User: An aspartate, with a glutamate and a phenylalanine nearby, marks the site where a 75-residue minibinder is modelled against aspartate racemase from Hoeflea.

The target sequence is: MNLIGLLGGINGWKTTATYYRLMNEYARKQLGDDHTARVLLHSVNYQQIREYRANDDWGSIRSVLAEAGSGLKAGGAKFIVLAANSIHQVSDAISAESGLDLLHIADPVGSEIAADGFGKVGLLGTRATMETDVYSHRLERTFGISTIIPEREDRVQLDQIIYTELSAGVIRPGLQTYLNDLIRKLSDRGADAIILGCPELTLMVPPDSDTIPAYDTTRLHARAAVRRSIEEYYV

The starting binder is: MTRLEREAKRAFPEDFPEFKKLLDRWVRAARDPKASDRERRLARYKVRQYPDKLGLKAYLALKRVFEAYDRELKR

Modelled complex:
Amino acid sequence: MNLIGLLGGINGWKTTATYYRLMNEYARKQLGDDHTARVLLHSVNYQQIREYRANDDWGSIRSVLAEAGSGLKAGGAKFIVLAANSIHQVSDAISAESGLDLLHIADPVGSEIAADGFGKVGLLGTRATMETDVYSHRLERTFGISTIIPEREDRVQLDQIIYTELSAGVIRPGLQTYLNDLIRKLSDRGADAIILGCPELTLMVPPDSDTIPAYDTTRLHARAAVRRSIEEYYV
Amino acid sequence: MTRLEREAKRAFPEDFPEFKKLLDRWVRAARDPKASDRERRLARYKVRQYPDKLGLKAYLALKRVFEAYDRELKR
Repeated sequence: MNLIGLLGGINGWKTTATYYRLMNEYARKQLGDDHTARVLLHSVNYQQIREYRANDDWGSIRSVLAEAGSGLKAGGAKFIVLAANSIHQVSDAISAESGLDLLHIADPVGSEIAADGFGKVGLLGTRATMETDVYSHRLERTFGISTIIPEREDRVQLDQIIYTELSAGVIRPGLQTYLNDLIRKLSDRGADAIILGCPELTLMVPPDSDTIPAYDTTRLHARAAVRRSIEEYYV
Repeated sequence: MTRLEREAKRAFPEDFPEFKKLLDRWVRAARDPKASDRERRLARYKVRQYPDKLGLKAYLALKRVFEAYDRELKR
């Protein structure tokens, strides 16, 4: 299995820990026994990234992440996984400067949606995820998949629910009804499936529900990384 | 039994009953002229996604057989 370069810490350590856990869980499911993923982690300082974002200093963000990517290359990583939804605008620079291919988060998601035959999807997540172009431009350009997001009031409310309730593991009965109504509104606007743009939302939309098809971005990204690590090793 | 069913039962015998329920729903939706496109696509989605949660071996065992079966149902 090839060495995965995990570039994390960008949105804090918890998202990166989730990637690491999912990669190891999936490696065991794929290979059995006590197999684990081969991962080289470069975890950047979250406070430093926050300060650069607050000052709109994308040049410093690019430099920090590109240097991290070069370290992953030097450490023997075969490709990069960027453990952040909202940093996509520097992904090409990281790949070019490090000399490693970057497994973009939208690509495994788009590949699965396209394989299921859907052309229009709803995107749910934090406001940062829903209101950026991380998915919309990449999905349209690469897969011909259009994305829609909830109305502004629902984006604000969902963001608050994620940060204040779901991140603490709280699922009130009213939350399920709210999310079902949100999905129905997206479906009425032509969405045939939804993208779950943060892992907290999977608590509310189980994979085997009788609702609309749903795609967990973090799980699909981690799975694609492990699949690539295994498949490209034995090719 | 279809080839898809035989390969699924061989690859994941303990989980096969659940897979079989999903497969039967998909076949019914594909054969029913009154089923909506949404119903057909959801049923297909559930069958296609199921082996993945069981691991790479289950996924690879069914990938080609699923694609052939999917083409058969679209006729």

How do the two meet?

Advisor: All structures and binding effects here are computed predictions, with no experimental measurements behind them. That aspartate is the target's Asp116. The binder's third helix lies across it and also reaches the target's Glu112, Phe118, Pro213, Arg223 and Arg227, while the fourth helix rests on the target's Gln30 and Arg227.

User: Does Tyr45→Arg in the binder improve recognition of the target?

Advisor: Yes, predicted recognition improves greatly, and this variant becomes the best design so far. On the third helix, Tyr45 lies against the target's Asp116, Pro213 and Tyr215 and hydrogen-bonds to the backbone of Ala214. Arginine keeps that bond, nestles against Asp116, Phe118 and Pro213, and adds a salt bridge to Asp116 and a hydrogen bond to Tyr215. A long side chain with a positive tip probably suits this partly nonpolar, partly acidic patch, outweighing the polar contacts lost at the binder's Arg38, Arg41 and Lys46.

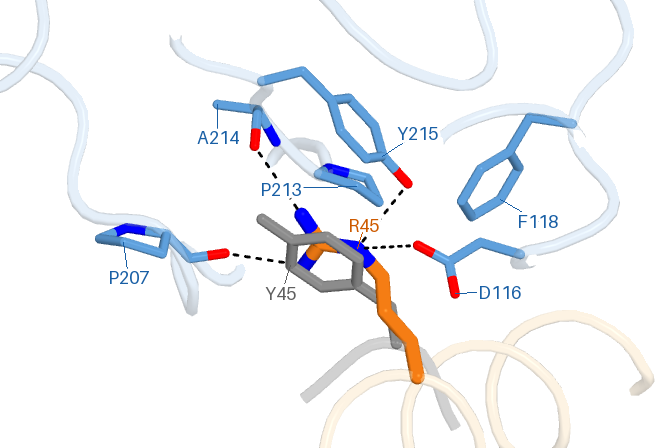
Tyr45→Arg, with the old side chain in gray, the new one in orange, and target residues including Asp116, Phe118, Pro213 and Tyr215 in blue. Dashes in these pictures mark polar contacts in a single prediction; the text goes by what most predictions agree on, which may be fewer bonds.

User: With Arg45 carried forward, is Leu54→Tyr likely to reinforce the interaction?

Advisor: No, it is predicted to undermine it. Leu54, in the loop after the binder's third helix, hydrogen-bonds through its backbone to the target's Gln30. Tyrosine loses that bond and only grazes the target's Lys29 and Gln30, perhaps because the ring shifts the loop.

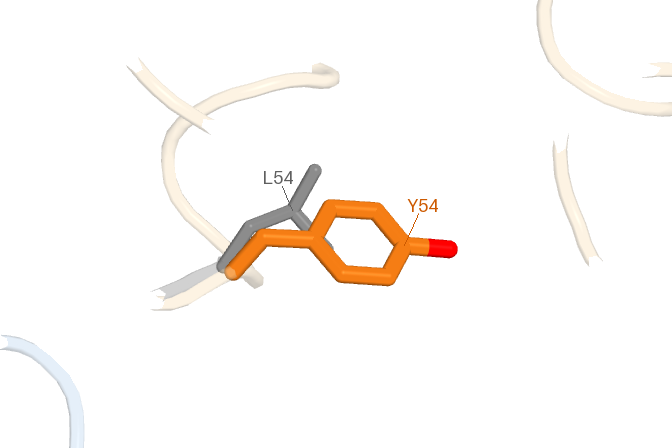
Leu54→Tyr, with no target residue near enough to be drawn.

User: What does Asp52→Ala do to the strength of the complex?

Advisor: It weakens the modelled complex greatly. Asp52, late in the binder's third helix, forms salt bridges with the target's Arg223 and Arg227, although it also sits near the like-charged Glu112. Alanine hardly reaches either arginine. New salt bridges from the binder's Arg41 and Lys53 apparently cannot replace the lost pairing.

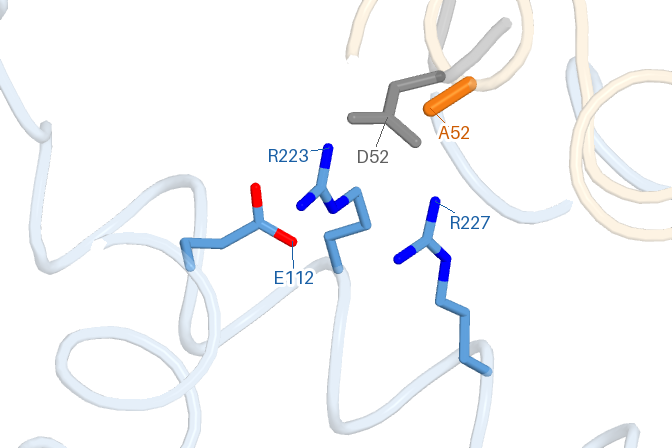
Asp52→Ala beside the target's Glu112, Arg223 and Arg227.

User: Is Gly55→Tyr a help, a hindrance, or neither for binding?

Advisor: A major hindrance, according to the prediction. The binder's Gly55 sits in the loop, just brushing the target's Lys29 and Gln30. With tyrosine, the binder cannot be placed reliably, so no contacts explain the result. The turn may need glycine's small size or backbone freedom.

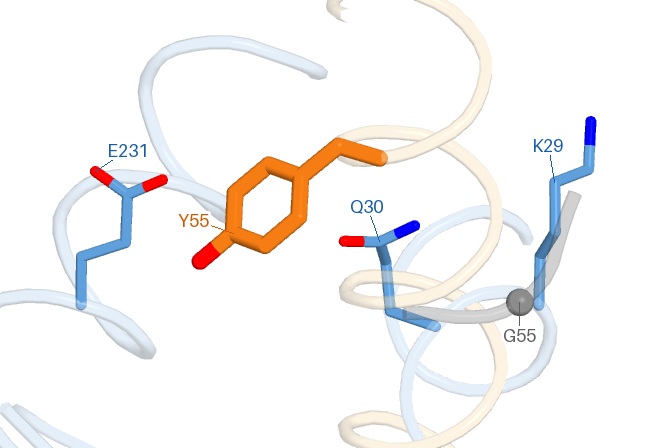
Gly55→Tyr laid onto the earlier design's pose, near the target's Lys29, Gln30 and Glu231.

User: In short, what is the expected effect of Arg44→Ala?

Advisor: It is expected to diminish binding sharply. From the binder's third helix, Arg44 hydrogen-bonds to the backbone of the target's Ala115. Alanine makes no lasting contact, and the binder's Leu56 also stops resting on the target's Gln30. Arginine's reach and hydrogen-bond donors probably help anchor the helix.

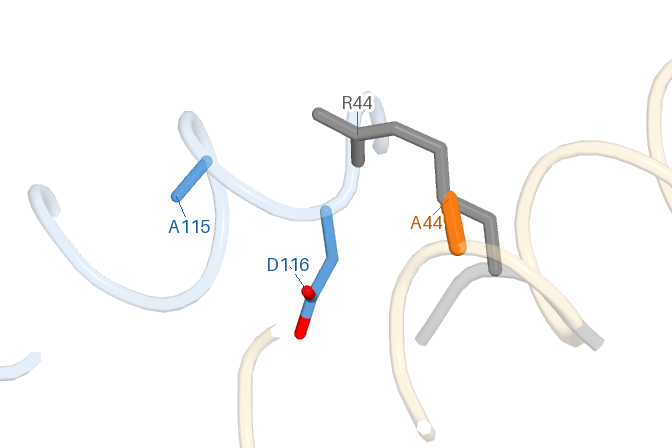
Arg44→Ala beside the target's Ala115 and Asp116.

User: Does Leu56→Asn give the target a stronger partner than the best design so far?

Advisor: No, a weaker one is predicted. Leu56, on the binder's fourth helix, leans on the target's Gln30, and their backbones share a hydrogen bond. Asparagine instead bonds to the backbone of the target's Lys29 and lies against that residue and Gly32. New contacts appear elsewhere, but the losses include the salt bridge from the binder's Asp52 to the target's Arg227, suggesting a less favorable seating.

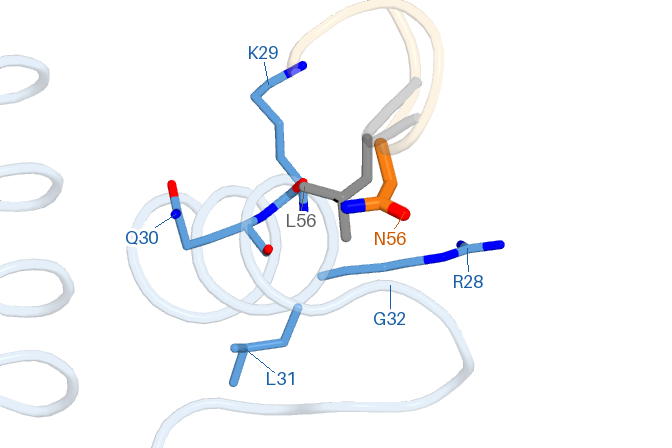
Leu56→Asn, with the old binder laid onto the new pose, near the target's Lys29, Gln30 and Gly32.

User: Does Asp52→Met confer improved recognition?

Advisor: No, predicted recognition worsens greatly. This variant has no dependable modelled position on the target, so its contacts cannot be read. Methionine is uncharged, and losing aspartate's salt bridges to the target's Arg223 and Arg227 is a plausible cause, as with alanine.

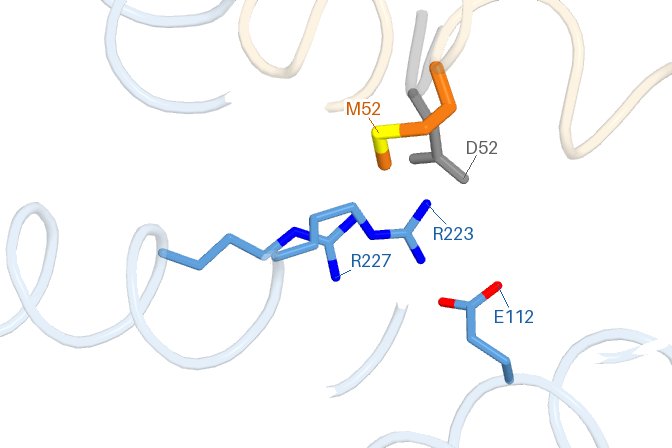
Asp52→Met with the target's Glu112, Arg223 and Arg227.

User: Is the interaction likely to be reinforced by Arg48→Asp?

Advisor: No, the prediction has it severely undermined. Arg48, on the binder's third helix, forms salt bridges with the target's Glu112 and Asp116 and rests against Ala115. With aspartate, no trustworthy arrangement of the complex emerges. A negative charge facing those carboxylates would presumably turn attraction into repulsion.

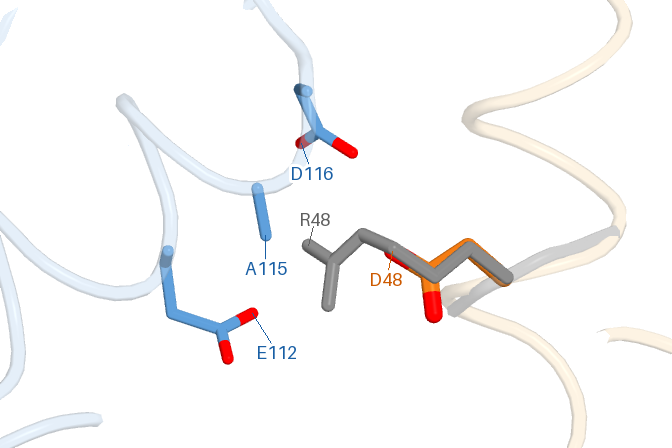
Arg48→Asp laid onto the earlier design's pose, facing the target's Glu112, Ala115 and Asp116.

User: How does Leu56→Ala affect the strength of the complex?

Advisor: It lowers the predicted strength. Like leucine, alanine touches the target's Gln30 and keeps the hydrogen bond between backbones, so the contacts do not explain the drop. Since asparagine also fares worse, leucine's larger nonpolar surface may be what matters.

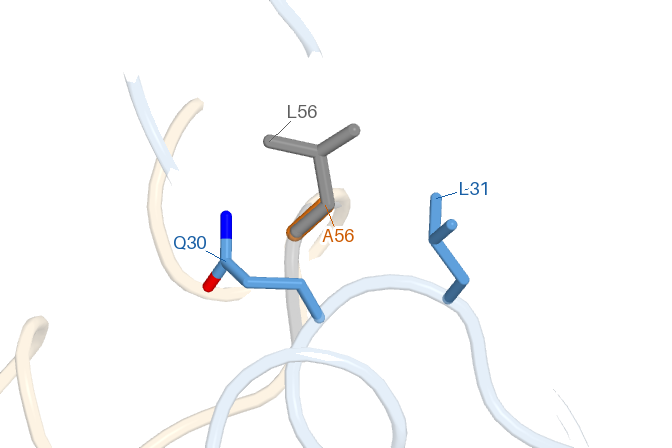
Leu56→Ala beside the target's Gln30 and Leu31.

User: What is the verdict on Asp52→Trp: help, hindrance, or neither?

Advisor: A large hindrance to predicted binding. Tryptophan lies against the target's Arg223 and Arg227 but cannot form aspartate's salt bridges, and the binder's Tyr59 loses its contact with Arg227. Small, flexible and aromatic replacements all fare badly here, which points to a need for the negative charge.

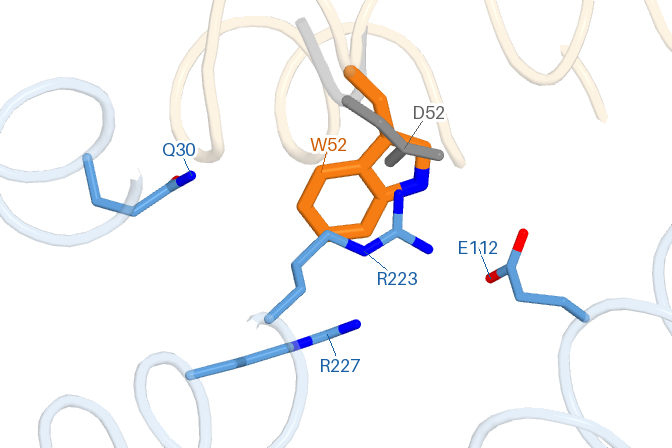
Asp52→Trp among the target's Gln30, Glu112, Arg223 and Arg227.

User: What effect on binding is expected from Arg45→Trp?

Advisor: Binding is expected to fall steeply. Tryptophan settles against the target's Pro207, Pro213 and Ala214, giving up the salt bridge to Asp116 and the hydrogen bonds to Ala214 and Tyr215. The binder's Arg44 and Arg48 also lose their hold on the target's Ala115. With tyrosine and tryptophan both far behind arginine, aromatic bulk seems a poor substitute for a charged, hydrogen-bonding tip.

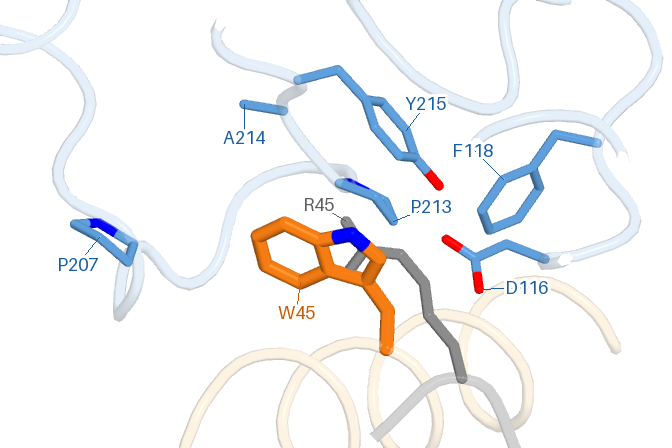
Arg45→Trp with target residues including Asp116, Pro207, Pro213 and Ala214.

User: Does Arg44→Tyr make a stronger partner than the best design so far?

Advisor: No, a much weaker one in the prediction. Tyrosine only skims the target's Ala115, without arginine's hydrogen bond to its backbone, and the binder's Leu42 comes away from the target's Pro213. As with alanine, the missing bond is a likely cause.

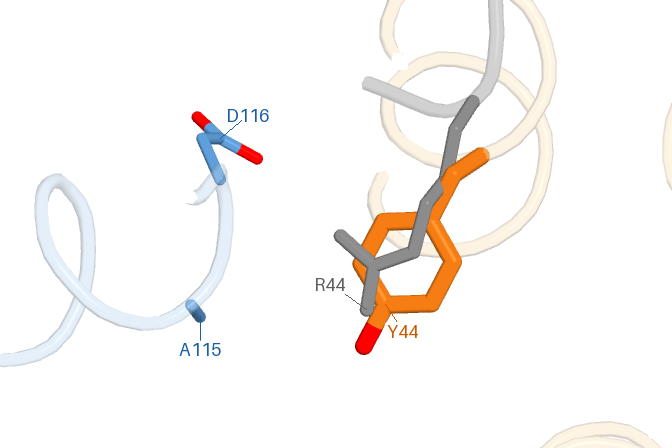
Arg44→Tyr near the target's Ala115 and Asp116.

User: Does Arg41→Lys improve recognition of the target?

Advisor: Yes, predicted recognition improves, making this variant the best design so far. On the binder's third helix, Arg41 lies against the target's Asp116 and Phe118. Lysine instead hydrogen-bonds to the backbone of Gly117 in a target loop, and the binder's Arg38 gains a hydrogen bond to the backbone of the target's Asp192. The charge is unchanged, so the benefit may come from how lysine's compact tip fits that loop.

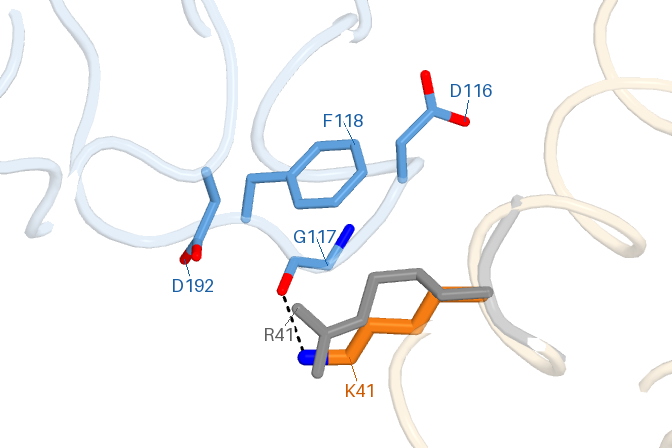
Arg41→Lys beside the target's Asp116, Gly117, Phe118 and Asp192.

User: With Lys41 and Arg45 both carried forward, is Gln49→Asn likely to reinforce the interaction?

Advisor: No, it is expected to undermine it. Gln49, on the binder's third helix, lightly touches the target's Glu112, Asp116 and Tyr215, and the shorter asparagine no longer reaches Tyr215. Farther away, the binder's Leu56 loses contact with the target's Tyr233 and Tyr234, and the binder's Tyr59 with Tyr234. The local change is small, so the cost may be indirect.

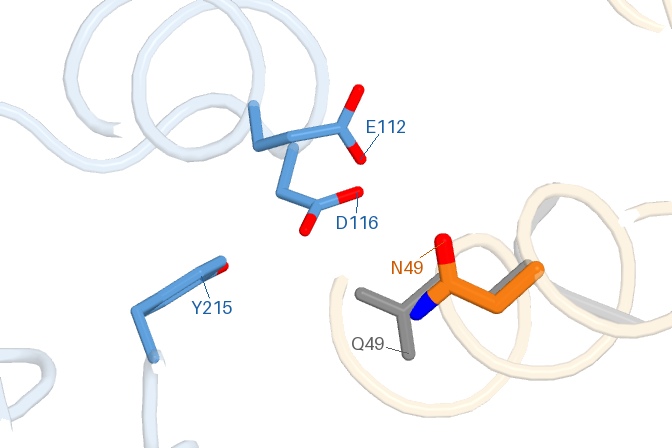
Gln49→Asn near the target's Glu112, Asp116 and Tyr215.

User: What does Arg44→Tyr do to the complex now that the binder has Lys41?

Advisor: It again weakens the modelled complex greatly. Tyrosine loses the hydrogen bond to the target's Ala115 backbone and scarcely meets that residue. This time the binder's fourth helix also loses its contacts with the target's Tyr233 and Tyr234. The missing bond is common to both settings, which supports it as the cause.

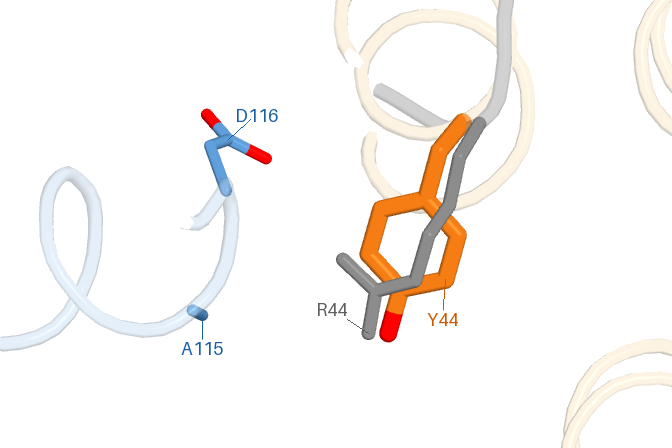
Arg44→Tyr shown with the target's Ala115 and Asp116.

User: Is Gln49→Lys a help, a hindrance, or neither?

Advisor: Neither, really: predicted binding is about the same, so the binder keeps Gln49. Lysine, like glutamine, makes only glancing contact with the target's Glu112 and Asp116, and forms no salt bridge. The binder's Asp52 loses its packing against the target's Arg223 at no evident cost. Given the asparagine result, length may matter more than charge here.

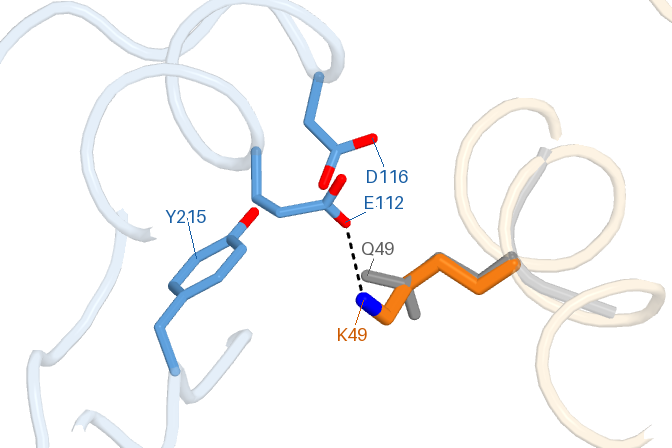
Gln49→Lys beside the target's Glu112, Asp116 and Tyr215.

User: Briefly, what is the expected effect of Arg48→Lys?

Advisor: It is expected to diminish binding greatly. Lysine keeps the salt bridges to the target's Glu112 and Asp116 but no longer rests on Ala115. Despite some gains elsewhere, the binder's Asp52 loses its packing against the target's Arg223 and its salt bridge to Arg227. Positive charge alone appears insufficient, and arginine's longer, flatter end may hold the helix in a better position.

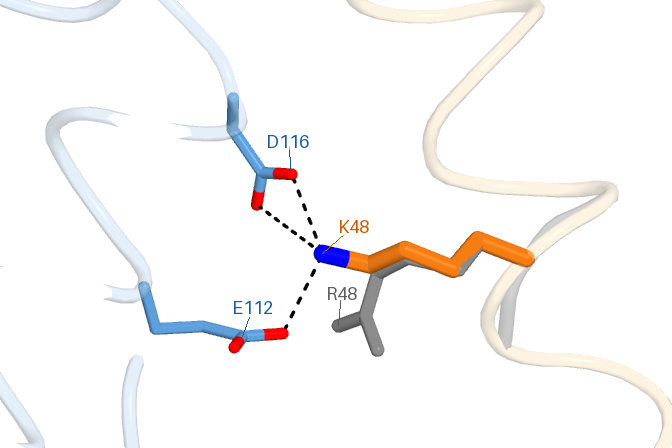
Arg48→Lys, with the old binder laid onto the new pose, facing the target's Glu112 and Asp116.

User: Which design comes out best overall?

Advisor: The variant with Arg41→Lys + Tyr45→Arg. It is predicted to bind far better than the start, and its interface is modelled with confidence.

Its sequence is: MTRLEREAKRAFPEDFPEFKKLLDRWVRAARDPKASDRERKLARRKVRQYPDKLGLKAYLALKRVFEAYDRELKR

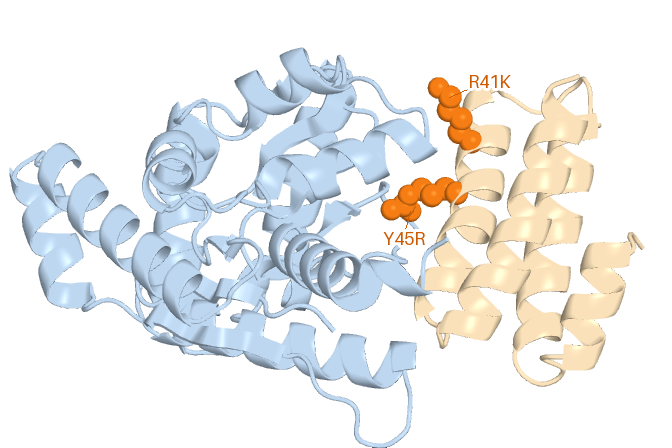
The whole final complex, with the target in pale blue, the binder in pale orange, and the side chains from Arg41→Lys + Tyr45→Arg as orange spheres.

User: What does this target want from a binder?

Advisor: The predictions favor a helix whose charges complement the site. On the binder, that means arginine at 45 for the target's Asp116, Ala214 and Tyr215, arginine at 48 for its Glu112 and Asp116, and aspartate at 52 for its Arg223 and Arg227. They also favor side chains that hydrogen-bond to the target's backbone: arginine at 44 for Ala115 and lysine at 41 for Gly117. Beyond that helix, they prefer leucine at binder position 54, glycine at 55 and leucine at 56, the last resting on the target's Gln30, Tyr233 and Tyr234. Binder position 49 accepts glutamine or lysine.

The largest predicted penalties in the binder come from removing the charge at 52, placing aromatic rings at 44, 45 or 55, trimming 44 to alanine, or replacing Arg48 with aspartate or even lysine. Tyrosine at 54, asparagine at 49, and alanine or asparagine at 56 cost less, but the predictions favor avoiding them too.